The binder covered a helical surface of an HPt domain-containing protein from an Actinomycetes bacterium, where arginines and histidines lay alongside threonines and a tyrosine.

Target sequence: MTRRRAQESAAVQAHITRRQDDLLARAMTMLADCPDDTLPAQVHRLVGTLGTYQLMEASALMRACEGDLQGSGPPPREVAVIRRTTLTSLSEIVAARGAYHEGTSPQ

The starting design, a 72-residue minibinder: SDDDELTRVEARLIDQAVDFWWETGADDFTFEFELDGERVSVRITIPDPGQGPFTIRDAVKRAVREHRRRRQ

A model of the two together, with the target as the first chain:
Amino acid sequence: MTRRRAQESAAVQAHITRRQDDLLARAMTMLADCPDDTLPAQVHRLVGTLGTYQLMEASALMRACEGDLQGSGPPPREVAVIRRTTLTSLSEIVAARGAYHEGTSPQ
Amino acid sequence: SDDDELTRVEARLIDQAVDFWWETGADDFTFEFELDGERVSVRITIPDPGQGPFTIRDAVKRAVREHRRRRQ
């Protein structure tokens, strides 16, 4: 790989990483604030969006959230419980990303 | 290969189109952008919102690459 091509590839990866962080933050805000009646549609869009940006664990979490919202598990869960549980799991994914970037350099 | 990799320009344009779709909820829209000093338009139709970003990515990539081929 040439130096110029390696520099361009690194710049694209840095852009994707920044975009991934932005999307995760927007997903957390959506889960916290989105009205109940629009939540299933927003979650459905997030499954594909997170997957397209290679956030596969977060995408799978949204797929599970979508299933819970459809009442597919006995007993059906309340929407507030689904939001809180999904938000907690999503926050753990975000924290693990931050720890990867910073937590390996003891002072 | 080069055909599989996104350029920085393509990545930025894809993000802009995804943000527009996300904010508007439109399932059929024209995305316009400037490339090499010229206005380029691409019509994007999204029948399944779960496939929206994949559809947008493909459409924008094709539009950018077609425009640049026409300048050869």

All structures and effects on binding were computed, not measured, and reflect how a predictive model judged the interface. Each variant was compared with the baseline, the best design up to then. Residues belong to the binder unless marked as the target's.

## Variant 1: E5→L, E23→R

In the first helix, E5 formed a salt bridge with target R5, and E23 grazed target R26. The variant ranked lower. It had no reliable placement, but losing two acids near target arginines plausibly cost electrostatic attraction.

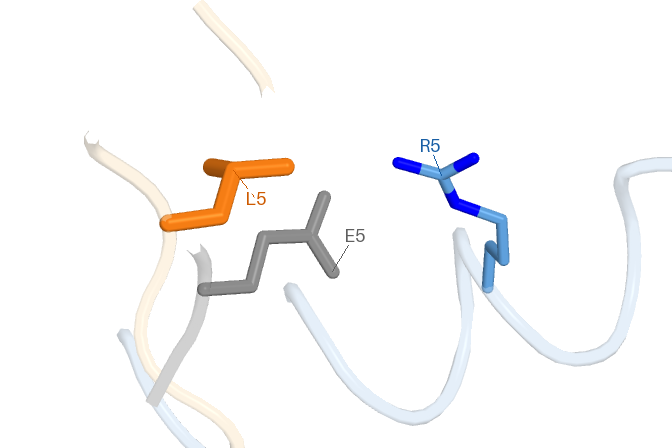
E5→L beside target R5, with the old side chain gray, the new one orange and the target blue. Each close-up shows one of several predicted models, with close polar atoms joined by dashes; the text goes by what most predictions agree on, which may be fewer bonds.

## Variant 2: D15→E, D19→F

D15 hydrogen-bonded to target H15 and Y53 and met target R19 through packing, a salt bridge and a backbone hydrogen bond. D19, a turn along, paired with target R19 and R26. Together the swaps were computed to be strongly unfavorable. The binding geometry became uncertain; phenylalanine cannot form salt bridges, and glutamate may have overreached aspartate's partners.

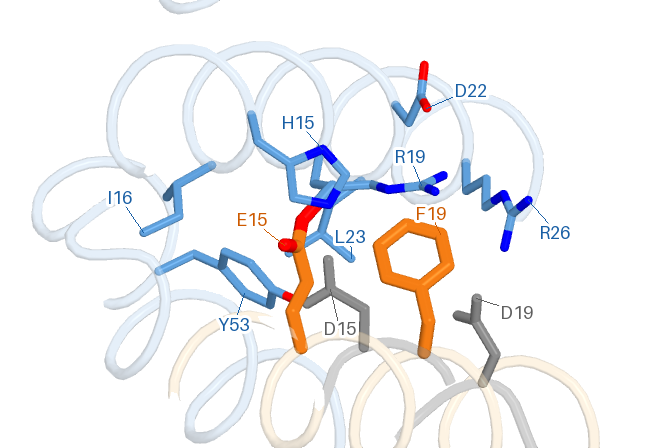
D15→E and D19→F with target H15, R19, R26 and Y53.

## Variant 3: L6→I, D48→S

L6 in the first helix brushed target V12, while loop residue D48 hydrogen-bonded to target H44. The pair was predicted to be deleterious. No dependable complex emerged, though serine may have been too short to reach the histidine.

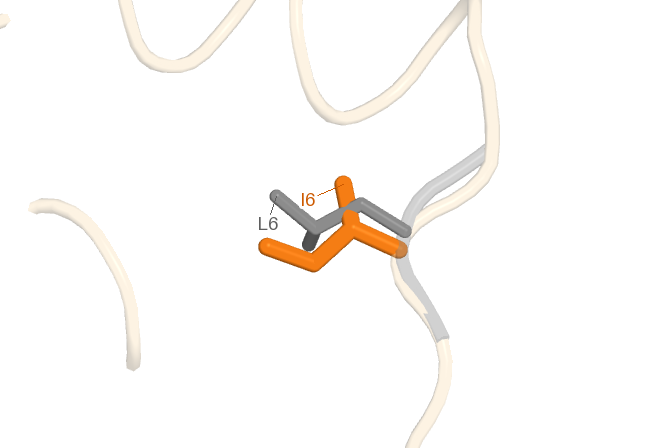
L6→I, with no target residue near enough to draw.

## Variant 4: T7→L, F54→Q

T7 lightly touched target V12, and F54 in the second helix rested against target T52. This variant ranked higher and became the baseline. L7 had no lasting contact, and Q54 only skimmed target T52. D2 and E5 lost their salt bridges to target R5, while D4 approached the like-charged target E8. These contacts did not explain the gain.

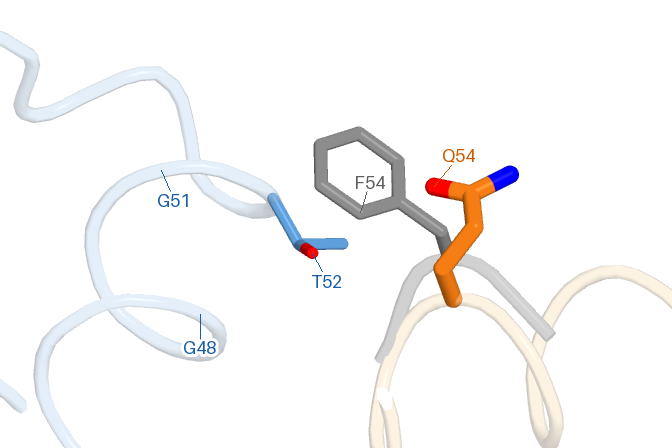
F54→Q with target G48, G51 and T52.

## Variant 5: P53→A, V64→A

In the second helix, P53 lay against target T49 and T52, whereas V64 had no regular target partner. Predicted to be highly beneficial, both swaps entered the baseline. A53 kept proline's contacts, Q54 gained hydrogen bonds to target T52, including through backbone, and R57 settled against that threonine. A small, helix-friendly alanine at 53 may have let the helix seat better, although V64→A could have contributed through the fold.

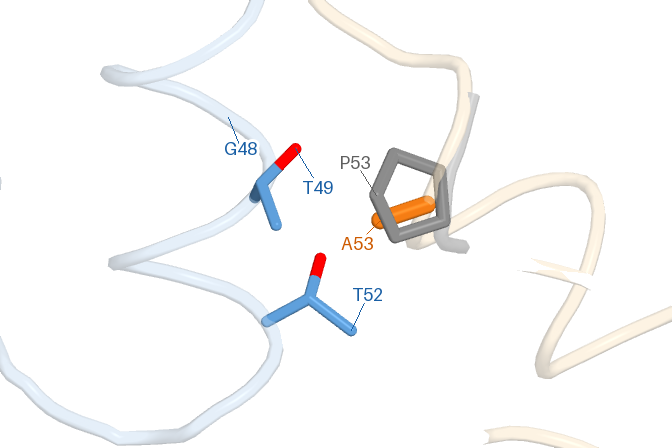
P53→A with target G48, T49 and T52.

## Variant 6: D3→E, G25→Q

D3 had no persistent target contact, and loop residue G25 just reached target R45. The swaps were predicted to be neutral and were not kept. Q25 leaned on that arginine, apparently adding little, while E3 stayed unengaged.

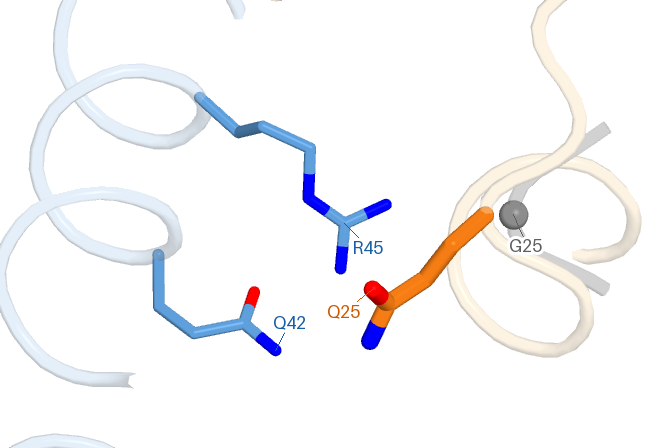
G25→Q with target Q42 and R45.

## Variant 7: I14→M, D19→W

I14 in the first helix grazed target Y53, and D19 bridged target R19 and R26. The design ranked far lower and could not be placed reliably. As in variant 2, an aromatic ring replaced an acid facing arginines, a likely cost, though methionine's share was unknown.

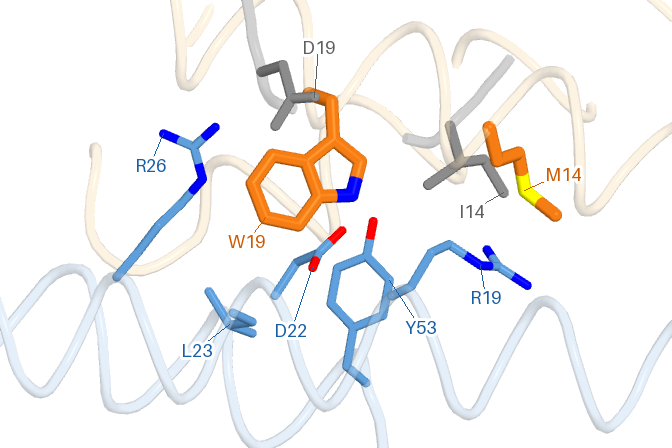
D19→W and I14→M with target R19, R26 and Y53.

## Variant 8: I14→A, G25→Q

I14 and G25 made glancing contact with target Y53 and R45, respectively. This combination was computed to be unfavorable. Q25 lay against target R45 and hydrogen-bonded to target Q42, and R8 gained a salt bridge to target E8. However, A14 lost contact, and hydrogen bonds vanished between W22 and target T49 and between Q54 and target T52. Since variant 6 tolerated Q25, suspicion fell on I14→A: isoleucine's bulk may have supported the surrounding interface.

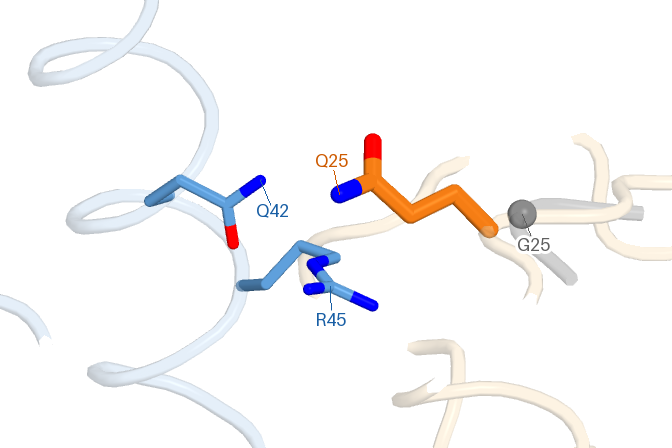
G25→Q beside target Q42 and R45.

## Variant 9: D15→E, A53→P

D15 linked target H15, R19 and Y53, and A53 sat against target T49 and T52. The variant ranked far below the baseline, without a trustworthy bound structure. Restoring proline may have undone the second helix's fit, while glutamate, despite keeping the charge, may have strained the polar network.

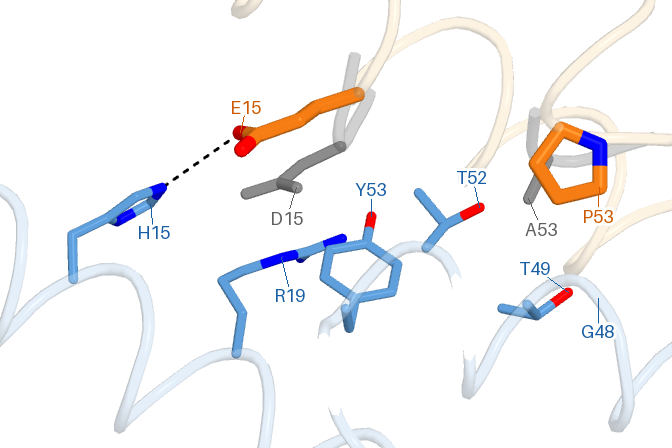
D15→E and A53→P with target H15, R19, T49, T52 and Y53.

## Variant 10: I14→M, A53→N

I14 skimmed target Y53, and A53 nestled against target T49 and T52. These swaps were predicted to be severely deleterious. New contacts could not be assigned; asparagine was perhaps too large and polar for alanine's place, but methionine could also have interfered.

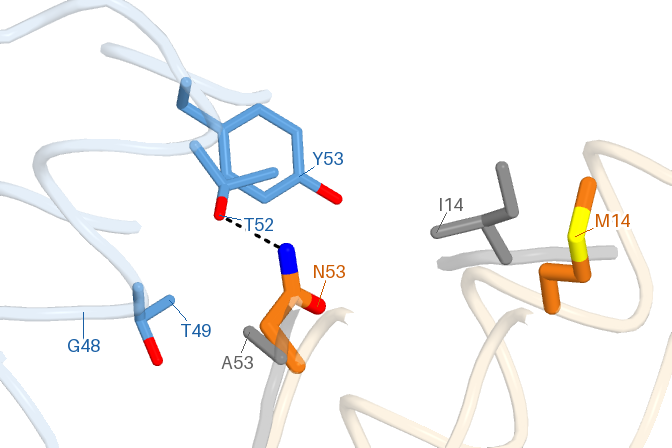
A53→N and I14→M with target T49, T52 and Y53.

## Variant 11: D15→A, Q54→N

D15 engaged target H15, R19 and Y53, while Q54 hydrogen-bonded to target T52. The result ranked much lower, and its placement was unclear. Alanine removed the carboxylate serving that network, a probable penalty, and the shorter asparagine may have added another.

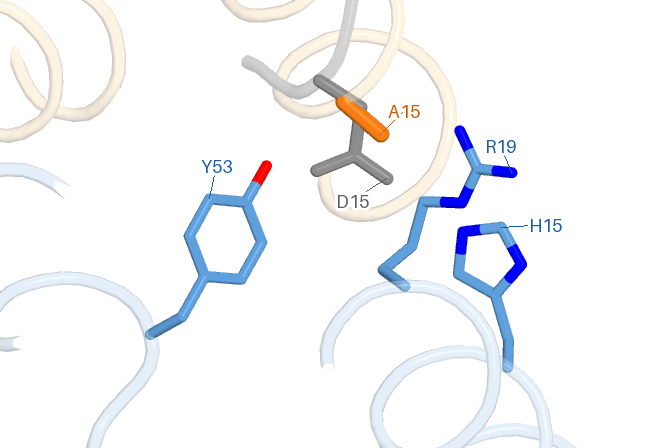
D15→A with target H15, R19 and Y53.

## Variant 12: D48→E, P49→K

In the loop, D48 hydrogen-bonded to target H44, and P49 brushed target H44 and R45. Replacing both was computed to be very unfavorable. The complex was poorly defined, but lysine could have been repelled by the arginine, and a longer acid could have missed the histidine.

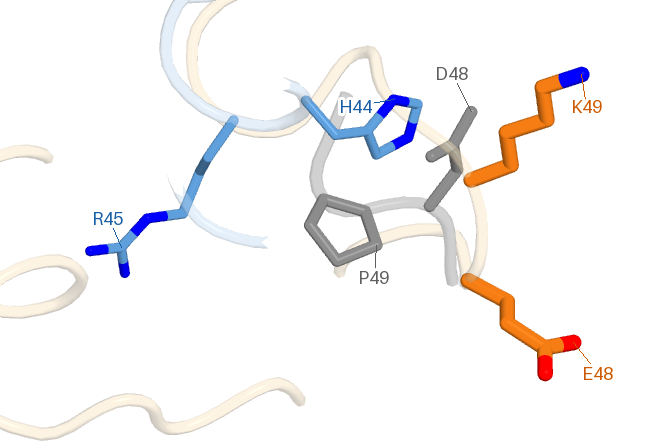
P49→K and D48→E, overlaid on the earlier design's pose, with target H44 and R45.

## Variant 13: P49→G, Q54→N

P49 lay at the fringe of target H44 and R45, and Q54 bonded to target T52. This design ranked far lower, with no convincing arrangement on the target. Glycine may have loosened a loop that proline stiffened, or asparagine may have fitted the threonine poorly.

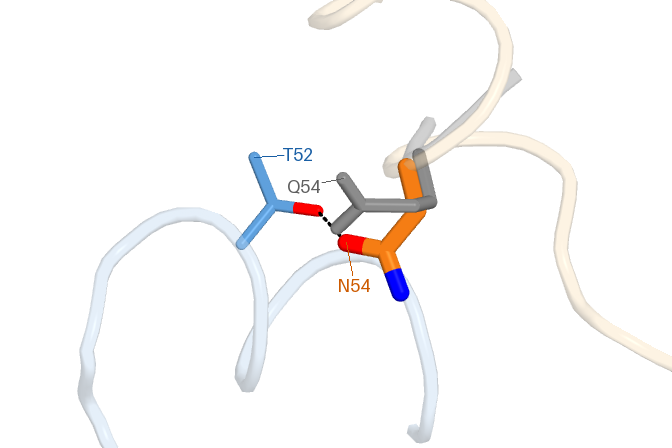
Q54→N with target T52.

## Variant 14: V40→L, Q54→T

V40, in the second strand, had no stable target contact; Q54 hydrogen-bonded to target T52. The variant ranked about level, so the baseline stayed. L40 remained unengaged, S1 gained a hydrogen bond to target E8, and T54 preserved the bonds to target T52, suggesting that a hydroxyl could stand in for the amide.

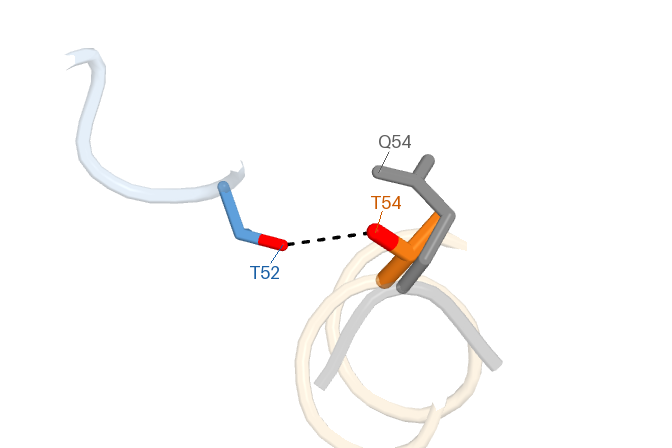
Q54→T with target T52.

## Variant 15: V9→T, Q54→E

V9 in the first helix lacked a steady partner, unlike Q54 with its bonds to target T52. The predicted effect was neutral, and neither swap was retained. T9 found no partner, and E54 kept only the backbone hydrogen bond, so the side-chain bond seemed dispensable.

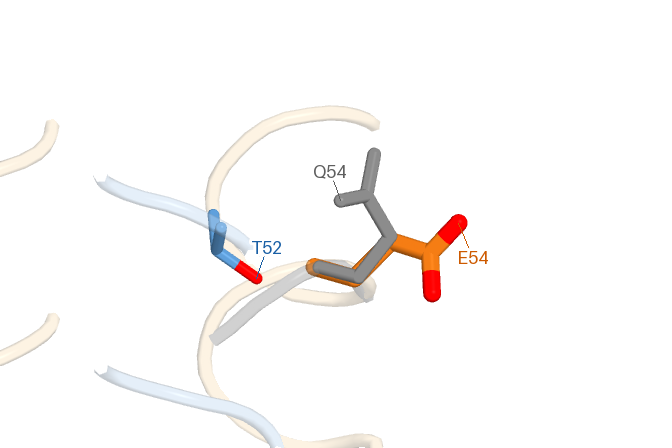
Q54→E with target T52.

## Variant 16: P49→R, R57→Y

P49 lightly met target H44 and R45, while R57 in the second helix rested on target T52. The pair was computed to be strongly unfavorable, leaving contacts unresolved. Arginine at 49 may have cost loop rigidity and brought charge repulsion; tyrosine's rigid ring may also have packed poorly.

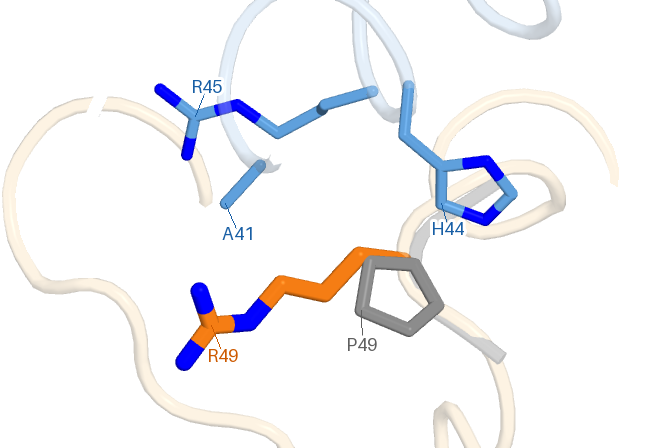
P49→R with target A41, H44 and R45.

## Variant 17: R8→N, A53→R

R8 in the first helix lay against target V12, and A53 against target T49 and T52. The variant ranked much lower and had no credible docked position. Arginine probably crowded the space that suited alanine, while asparagine at 8 offered less packing surface.

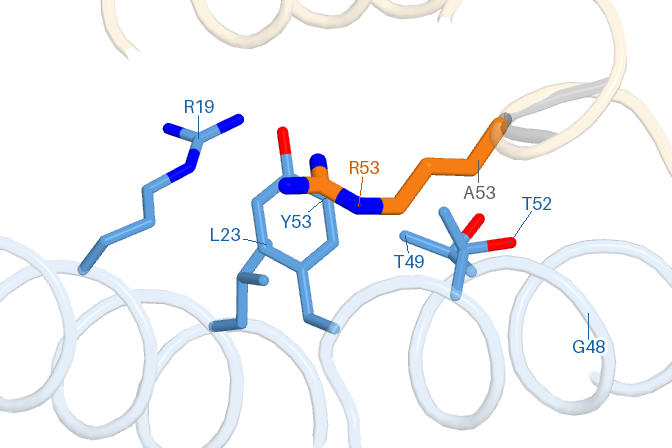
A53→R, overlaid on the earlier design's pose, with target R19, T49, T52 and Y53.

## Variant 18: V18→M, Q54→M

V18 in the first helix grazed target R19 and Y53, and Q54 hydrogen-bonded to target T52. The methionines were predicted to be highly deleterious. With the binding mode uncertain, crowding near D15's network and loss of polarity at 54 both remained possible causes.

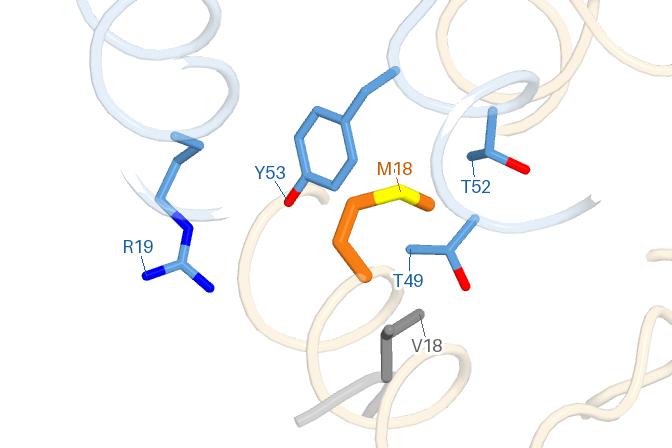
V18→M with target R19, T49, T52 and Y53.

## The final design and what the target favored

Variant 5 was the overall best, ranking far higher than the start and carrying T7→L, P53→A, F54→Q and V64→A.

Final sequence: SDDDELLRVEARLIDQAVDFWWETGADDFTFEFELDGERVSVRITIPDPGQGAQTIRDAVKRAAREHRRRRQ

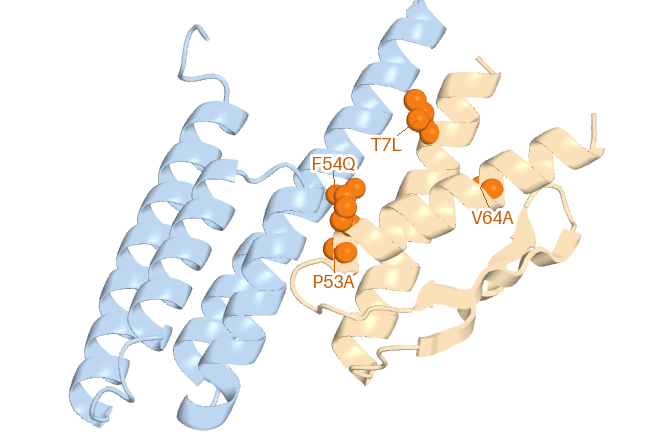
The final complex, with the target pale blue, the binder pale orange and changed side chains as orange spheres.

The predictions favored aspartates at 15 and 19, the first facing target H15, R19 and Y53, the second target R19 and R26. W21 and W22, never swapped, supplied aromatic packing against target R45, with W22 also reaching target L46 and T49. The loop did best with D48 and G50 bonding to target H44 and proline between them. Near target T49 and T52, the preferred combination was a small alanine at 53, a polar glutamine, threonine or glutamate at 54, and R57 alongside.

Because swaps came in pairs, individual blame remained an inference. Still, the predictions argued against resizing D15, aromatics at 19, proline or larger residues at 53, glycine or positive charge at 49, and replacing I14 or D48. Extra contacts at position 25 brought no predicted benefit.